The binder covers a largely helical surface of its target, a helix-turn-helix conjugative transposon-like domain-containing protein from Bacillota. Aromatic and aliphatic side chains line this surface, with charged residues alongside. The binder is a 79-residue minibinder that lays two helices across it.

Target sequence: MKKSKKQKCAFDLLPFHVIEAASTGDTEAIQAVLKHYEGYITVLATRKMFDEFGQVHYCVDETLRQRLEAKLITKTLGFDTKSYVRKSNQ

Starting design: MSEEQREEARELMEYHLEQARIGMALYIGKVRRTMSPEEVREKIERGRNLMEQAAQLLEELFEEAEEAEEEEEEEEENQ

The predicted pose of the binder on its target:
Amino acid sequence: MKKSKKQKCAFDLLPFHVIEAASTGDTEAIQAVLKHYEGYITVLATRKMFDEFGQVHYCVDETLRQRLEAKLITKTLGFDTKSYVRKSNQ
Amino acid sequence: MSEEQREEARELMEYHLEQARIGMALYIGKVRRTMSPEEVREKIERGRNLMEQAAQLLEELFEEAEEAEEEEEEEEENQ
């Protein structure tokens, strides 16, 4: 697996304000977060598998990928988006 | 996960954190022109908090994948 990042996020910097928007439930921002981290999730979800011939293949485990994607979304939604006001009780 | 996968995942994790750090710096530099110093300070604090949460998230995804691998190894005996 080498240059499958041809579409690498060459300018796909995930600005922190996109993360902030995603944490508030902005659907487009959530999609941007998912797309930004899809390579990381794909690497994590790729499994070494053996065929009947004994050859090694690397395949994406769809169940694991969905599991990781769900965790990403859930954690992003739970990011601390607390008040930006200068909380006097801080 | 194979050793090769672990190394690649670590590299991607470091890459994403560095990109987030750069993006935050660029964003702060941009908003300083339109926000008061107090608002900028608040954005910096929020940004640092979000960066830490993002780092934890990437580590949690890594750990989740390793946990799934352990579950798969146990099921391998049934096959």

All structures and binding effects here are computed, not measured. Swaps are always in the binder, and each variant is built on the best design so far.

## Variant 1

In A9V/Q19N/F62Y, A9 grazes target Y40, V43 and L44, Q19 touches target L13, and F62 meets target L44. The variant is predicted to bind about as tightly as the starting design, which stays. V9 settles against target Y40 and L44, while N19 and Y62 keep the old partners, suggesting that these modest changes fit.

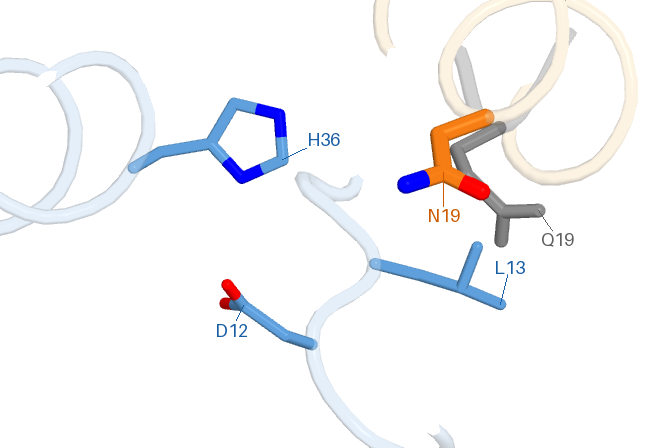
Q19N near target D12, L13 and H36, with the old side chain gray, the new one orange and target residues blue. Here and below, any dashes link polar atoms that lie close in one sampled model; the description keeps to bonds found in a majority of the models.

## Variant 2

A9Q/E42D/E69I replaces A9 again, along with E42, which has no lasting partner, and E69, which brushes target R47. The short version: likely worse binding. Q9 hydrogen-bonds to the target V43 backbone, D42 to target Y84, and I69 rests on target R47. Binder Q5 and E8 lose hold of V43, so glutamine may displace useful neighbors.

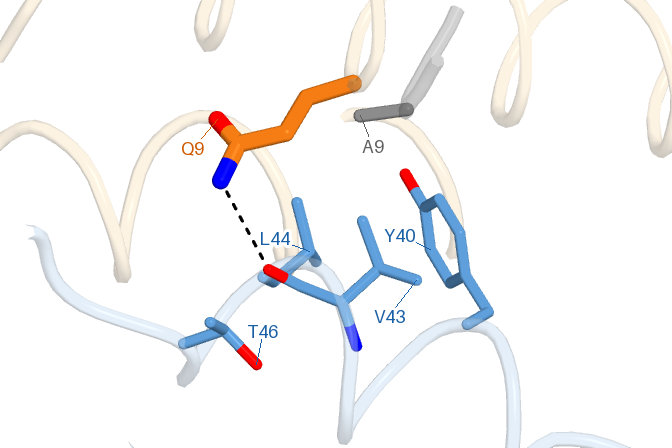
A9Q beside target Y40, V43, L44 and T46.

## Variant 3

Q19M/A54F/L57E/E60M alters Q19 on target L13, A54 near target F79, L57 on target L72, K75 and F79, and E60, salt-bridged to target K75. Versus the best design so far, it is predicted to bind far worse. No reliable pose emerges. Putting a charge in leucine's greasy site is one plausible cause.

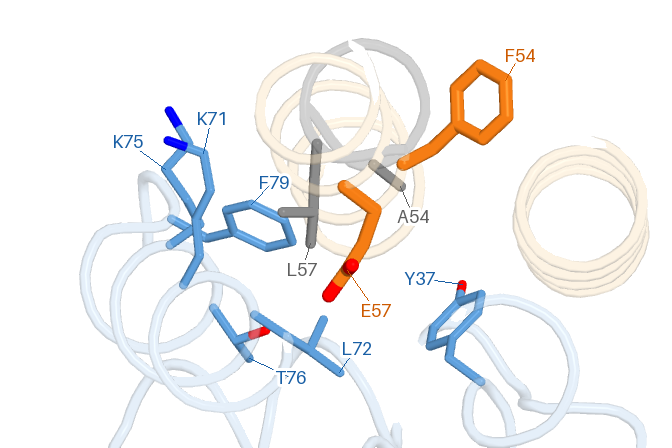
L57E and A54F laid onto the earlier pose, near target Y37, L72, K75 and F79.

## Variant 4

K43E reverses the charge of a residue that only skims target F16 and E20. Predicted binding is enhanced, and the swap is carried forward. E43 has no stable partner, and binder L50 trades target E20 for T81. These contacts do not explain the gain.

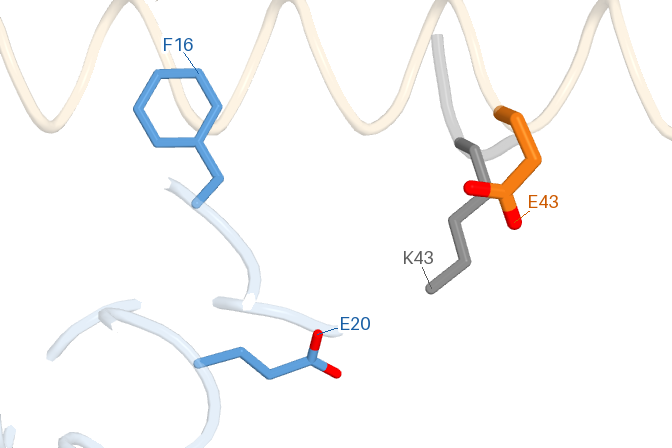
K43E with target F16 and E20.

## Variant 5

The binder is changed by E8D/A9P/F62V, where E8 touches target V43, A9 lies nearby and F62 meets target L44. A large predicted impairment follows. P9 and V62 touch L44, but D8 disengages and binder Q5 loses its hydrogen bonds to the target backbone. Proline may distort the binder's first helix.

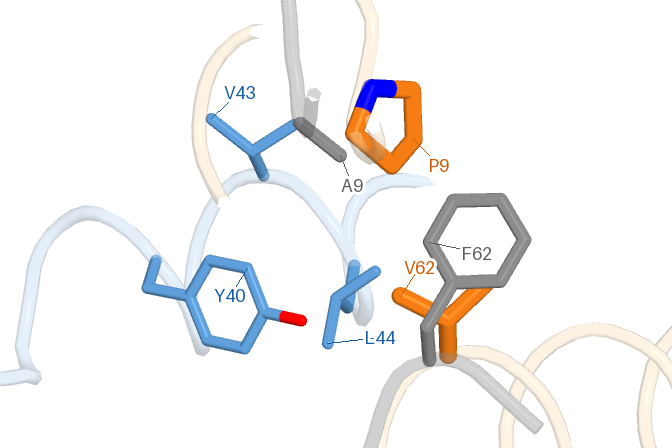
A9P and F62V near target Y40, V43 and L44.

## Variant 6

E72A replaces a glutamate salt-bridged to target R47 and close to target D61. The binder is expected to bind about as tightly. A72 makes no lasting contact, so lost attraction and relieved repulsion may cancel.

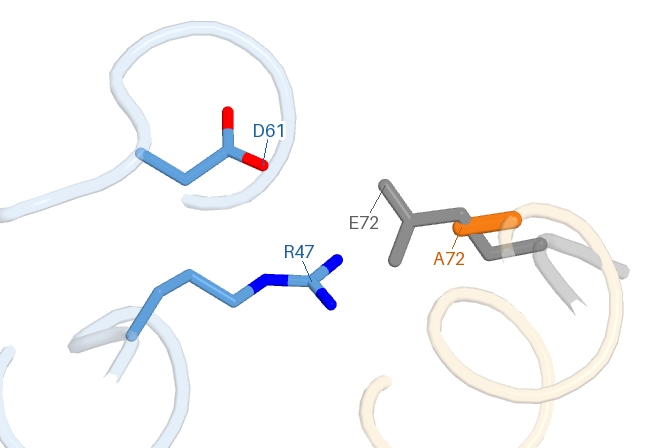
E72A with target R47 and D61.

## Variant 7

In E45D/L50F/E69P, E45 is unengaged, L50 touches target F16 and T81, and E69 brushes target R47. The modelled complex is about as tight as the best design so far. The pose shifts: F50 meets target F16, I19 and F79, and D45 bonds to the target Y84 backbone. Lost salt bridges from binder E71 and E72 may offset these gains.

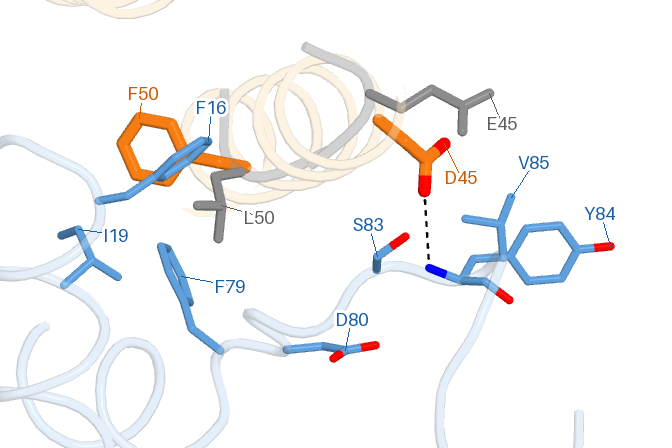
L50F and E45D near target F16, I19, F79 and Y84.

## Variant 8

H16L/Y27F/N49K/E64Y changes H16 on target H36 and Y37, Y27 on target L14, N49, bonded to target S83, and E64, salt-bridged to target R67 and K71. In short, binding is likely worse. K49 pairs with target D80 and the others make packing contacts, but the salt bridges from binder E64 and E71 vanish, which may outweigh that.

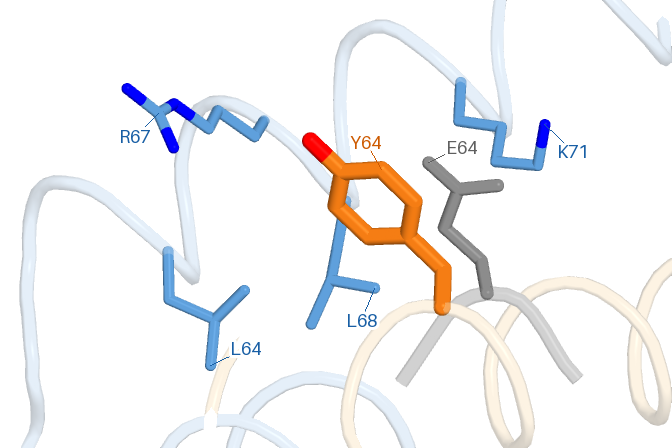
E64Y among target L64, R67, L68 and K71.

## Variant 9

E69R replaces the glutamate at the fringe of target R47. Against the best design so far, it is predicted to bind about equally well. R69 hydrogen-bonds to the backbone of target L44 and T46, a gain perhaps cancelled by repulsion from R47.

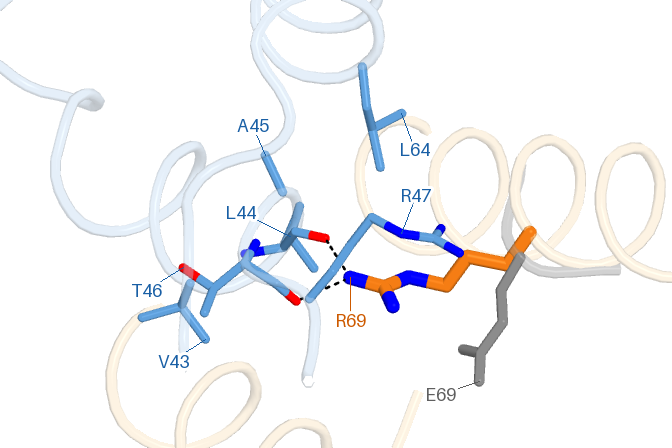
E69R near target L44, T46 and R47.

## Variant 10

Here M13V shortens a residue lying against target Y40. Computed binding is diminished. V13 still touches Y40, so no lost partner explains this. A short, branched side chain may cover the ring less well or suit the helix less.

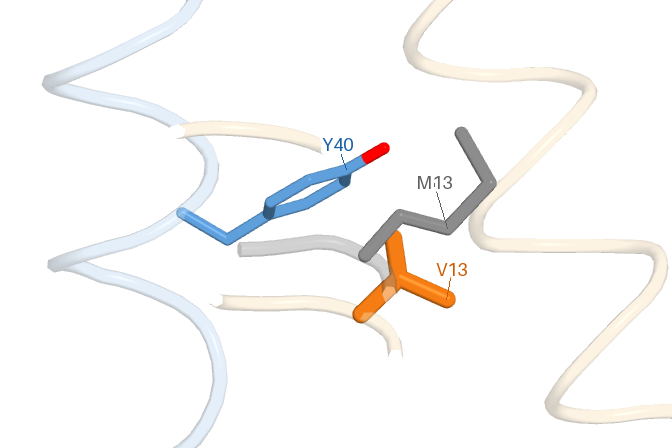
M13V beside target Y40.

## Variant 11

Y27I changes a tyrosine resting on target L14. What follows is a large drop in predicted binding. I27 makes no persistent contact, suggesting that this position needs a ring's reach.

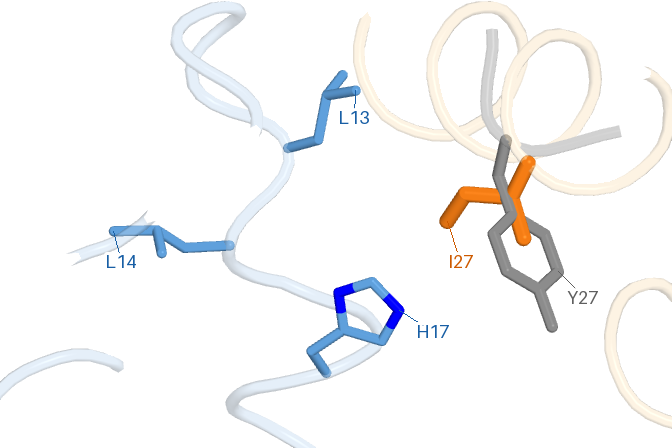
Y27I with target L13, L14 and H17.

## Variant 12

M1I/L58A/A68Y alters M1 on target L44, L58 on target Y37 and Y40, and A68 on target L64. The binder is expected to bind much less tightly. Y68 gains contacts, including a hydrogen bond to target D61, but I1 only grazes L44 and A58 loses Y37. A cavity left by leucine may contribute.

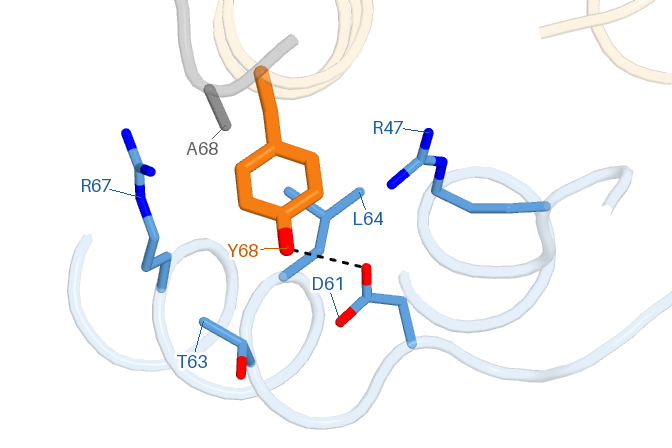
A68Y near target D61, T63, L64 and R67.

## Variant 13

L58I reshapes the leucine against target Y37 and Y40. The complex is predicted to be less tight than the best design so far. I58 keeps both partners and the backbone hydrogen bond to Y40, so the cause is unclear. Its different branching may fit the rings less snugly.

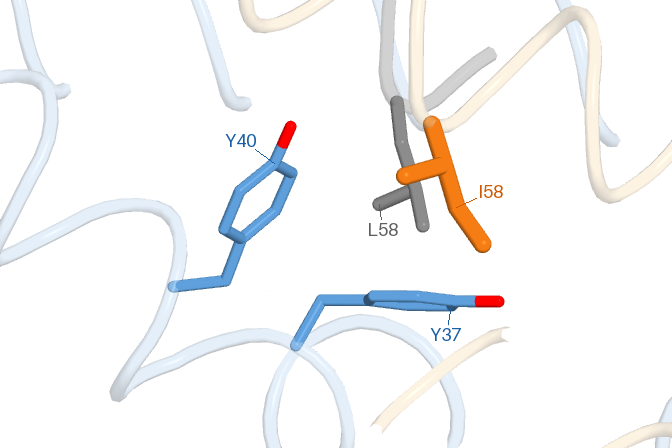
L58I with target Y37 and Y40.

## Variant 14

Q5L/H16M/L57Y/E64Y replaces Q5, bonded to the backbone of target V43 and T46, H16 on target H36 and Y37, L57 on target L72 and K75, and E64, paired with target R67 and K71. The short version: likely far worse binding. The binder cannot be placed with confidence. Crowding by Y57 and the loss of glutamate's charge are both candidates.

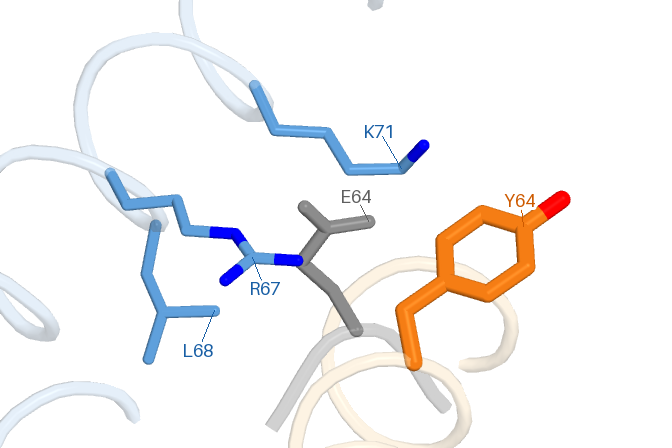
E64Y laid onto the earlier pose, near target R67, L68 and K71.

## Variant 15

A65L enlarges an alanine tucked against target L44 and L68. Versus the best design so far, it is predicted to bind far worse. No dependable pose results, probably because the helices approach too closely here to admit leucine.

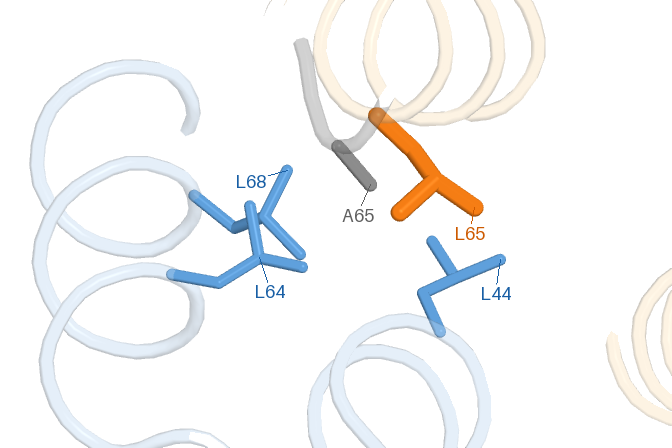
A65L with target L44, L64 and L68.

## Variant 16

Q5V/Q19N/I44K/A54I changes Q5, bonded to the backbone of target V43 and T46, the currently unengaged Q19 and I44, and A54, just reaching target F79. Predicted binding is enhanced, and all four swaps are kept.

V5 nestles against target V43, T46 and Y58, and I54 against target F79, while K44 stays free. N19 hydrogen-bonds to target H36 and the backbone of target D12 and L14. Better nonpolar packing plausibly helps, though no swap is isolated, and Q19N also appears in the neutral variant 1.

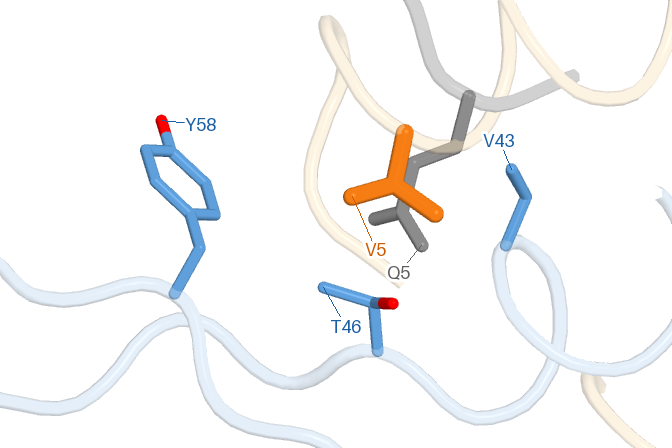
Q5V with target V43, T46 and Y58.

## Variant 17

I54F changes the new isoleucine on target F79. Predicted binding is impaired. F54 also reaches target L14, I19 and Y37, but binder H16 and N19 lose their hydrogen bonds to target H36. The ring may overfill the site and push its neighbors aside.

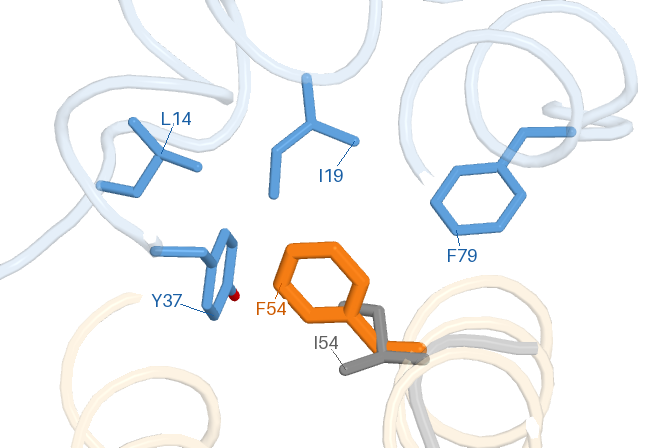
I54F among target L14, I19, Y37 and F79.

## Variant 18

In E7R/G23A/L50V, E7 has no regular partner, G23 skims target L13, and L50 touches target F16, I19 and F79. The binder is expected to bind more tightly, and these swaps are carried forward. V50 sits on target F16 and T81, A23 grazes target L13 through F16, and R7 stays free. Alanine may steady the helix, but the contacts single out no cause.

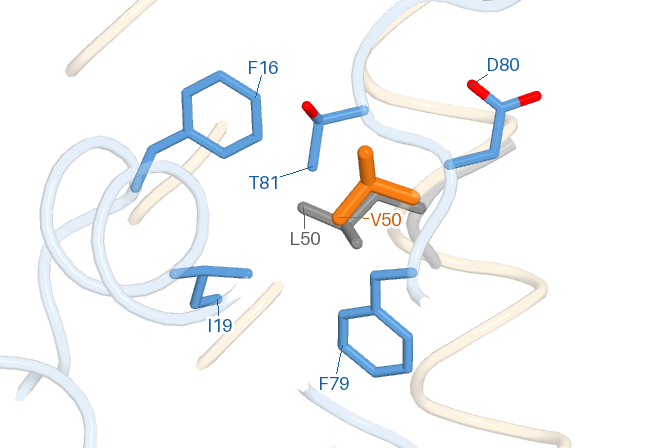
L50V near target F16, I19, F79 and T81.

## Variant 19

E18R reverses a charge with no lasting target contact. The modelled complex is about as tight as the best design so far, so the swap is dropped. R18 is also unengaged, which probably explains the indifference.

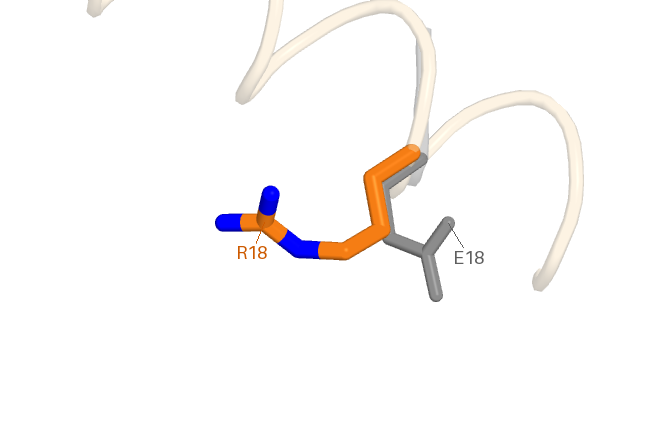
E18R, with no target residue close enough to draw.

## What the predictions favor

The best design overall is variant 18, carrying Q5V/E7R/Q19N/G23A/K43E/I44K/L50V/A54I. It is predicted to bind far better than the start, with a confidently modelled interface.

Final design: MSEEVRREARELMEYHLENARIAMALYIGKVRRTMSPEEVREEKERGRNVMEQIAQLLEELFEEAEEAEEEEEEEEENQ

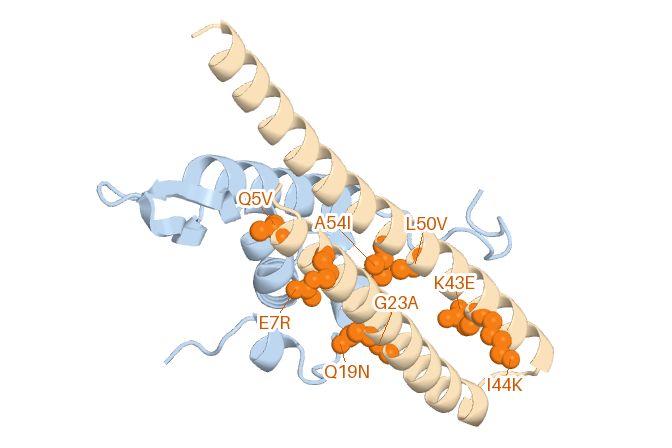
The final complex, with the target pale blue, the binder pale orange and side chains changed from the start as orange spheres.

The predictions favor a closely fitted nonpolar core: binder M13 and L58 on target Y40, L57 and a mid-sized I54 on target F79, and a small A65 against target L44. Toward the ends, they favor an aromatic residue at binder position 27, near target L14 and F16. Valines at binder positions 5 and 50 belong to improved variants, though neither is tested alone.

Around that core, the favored design places polar H16 by target H36, N19 by the target's D12 to L14 loop, and acidic E60, E64 and E71 by target K75, K71 and R67. Binder positions 18, 69 and 72 tolerate charge changes. The predictions argue against bulk at binder position 65, phenylalanine at 54, valine at 13, and isoleucine at 27 or 58. Less certainly, since these come with other swaps, they disfavor proline at 9, glutamate or tyrosine at 57, and losing the acid at 64.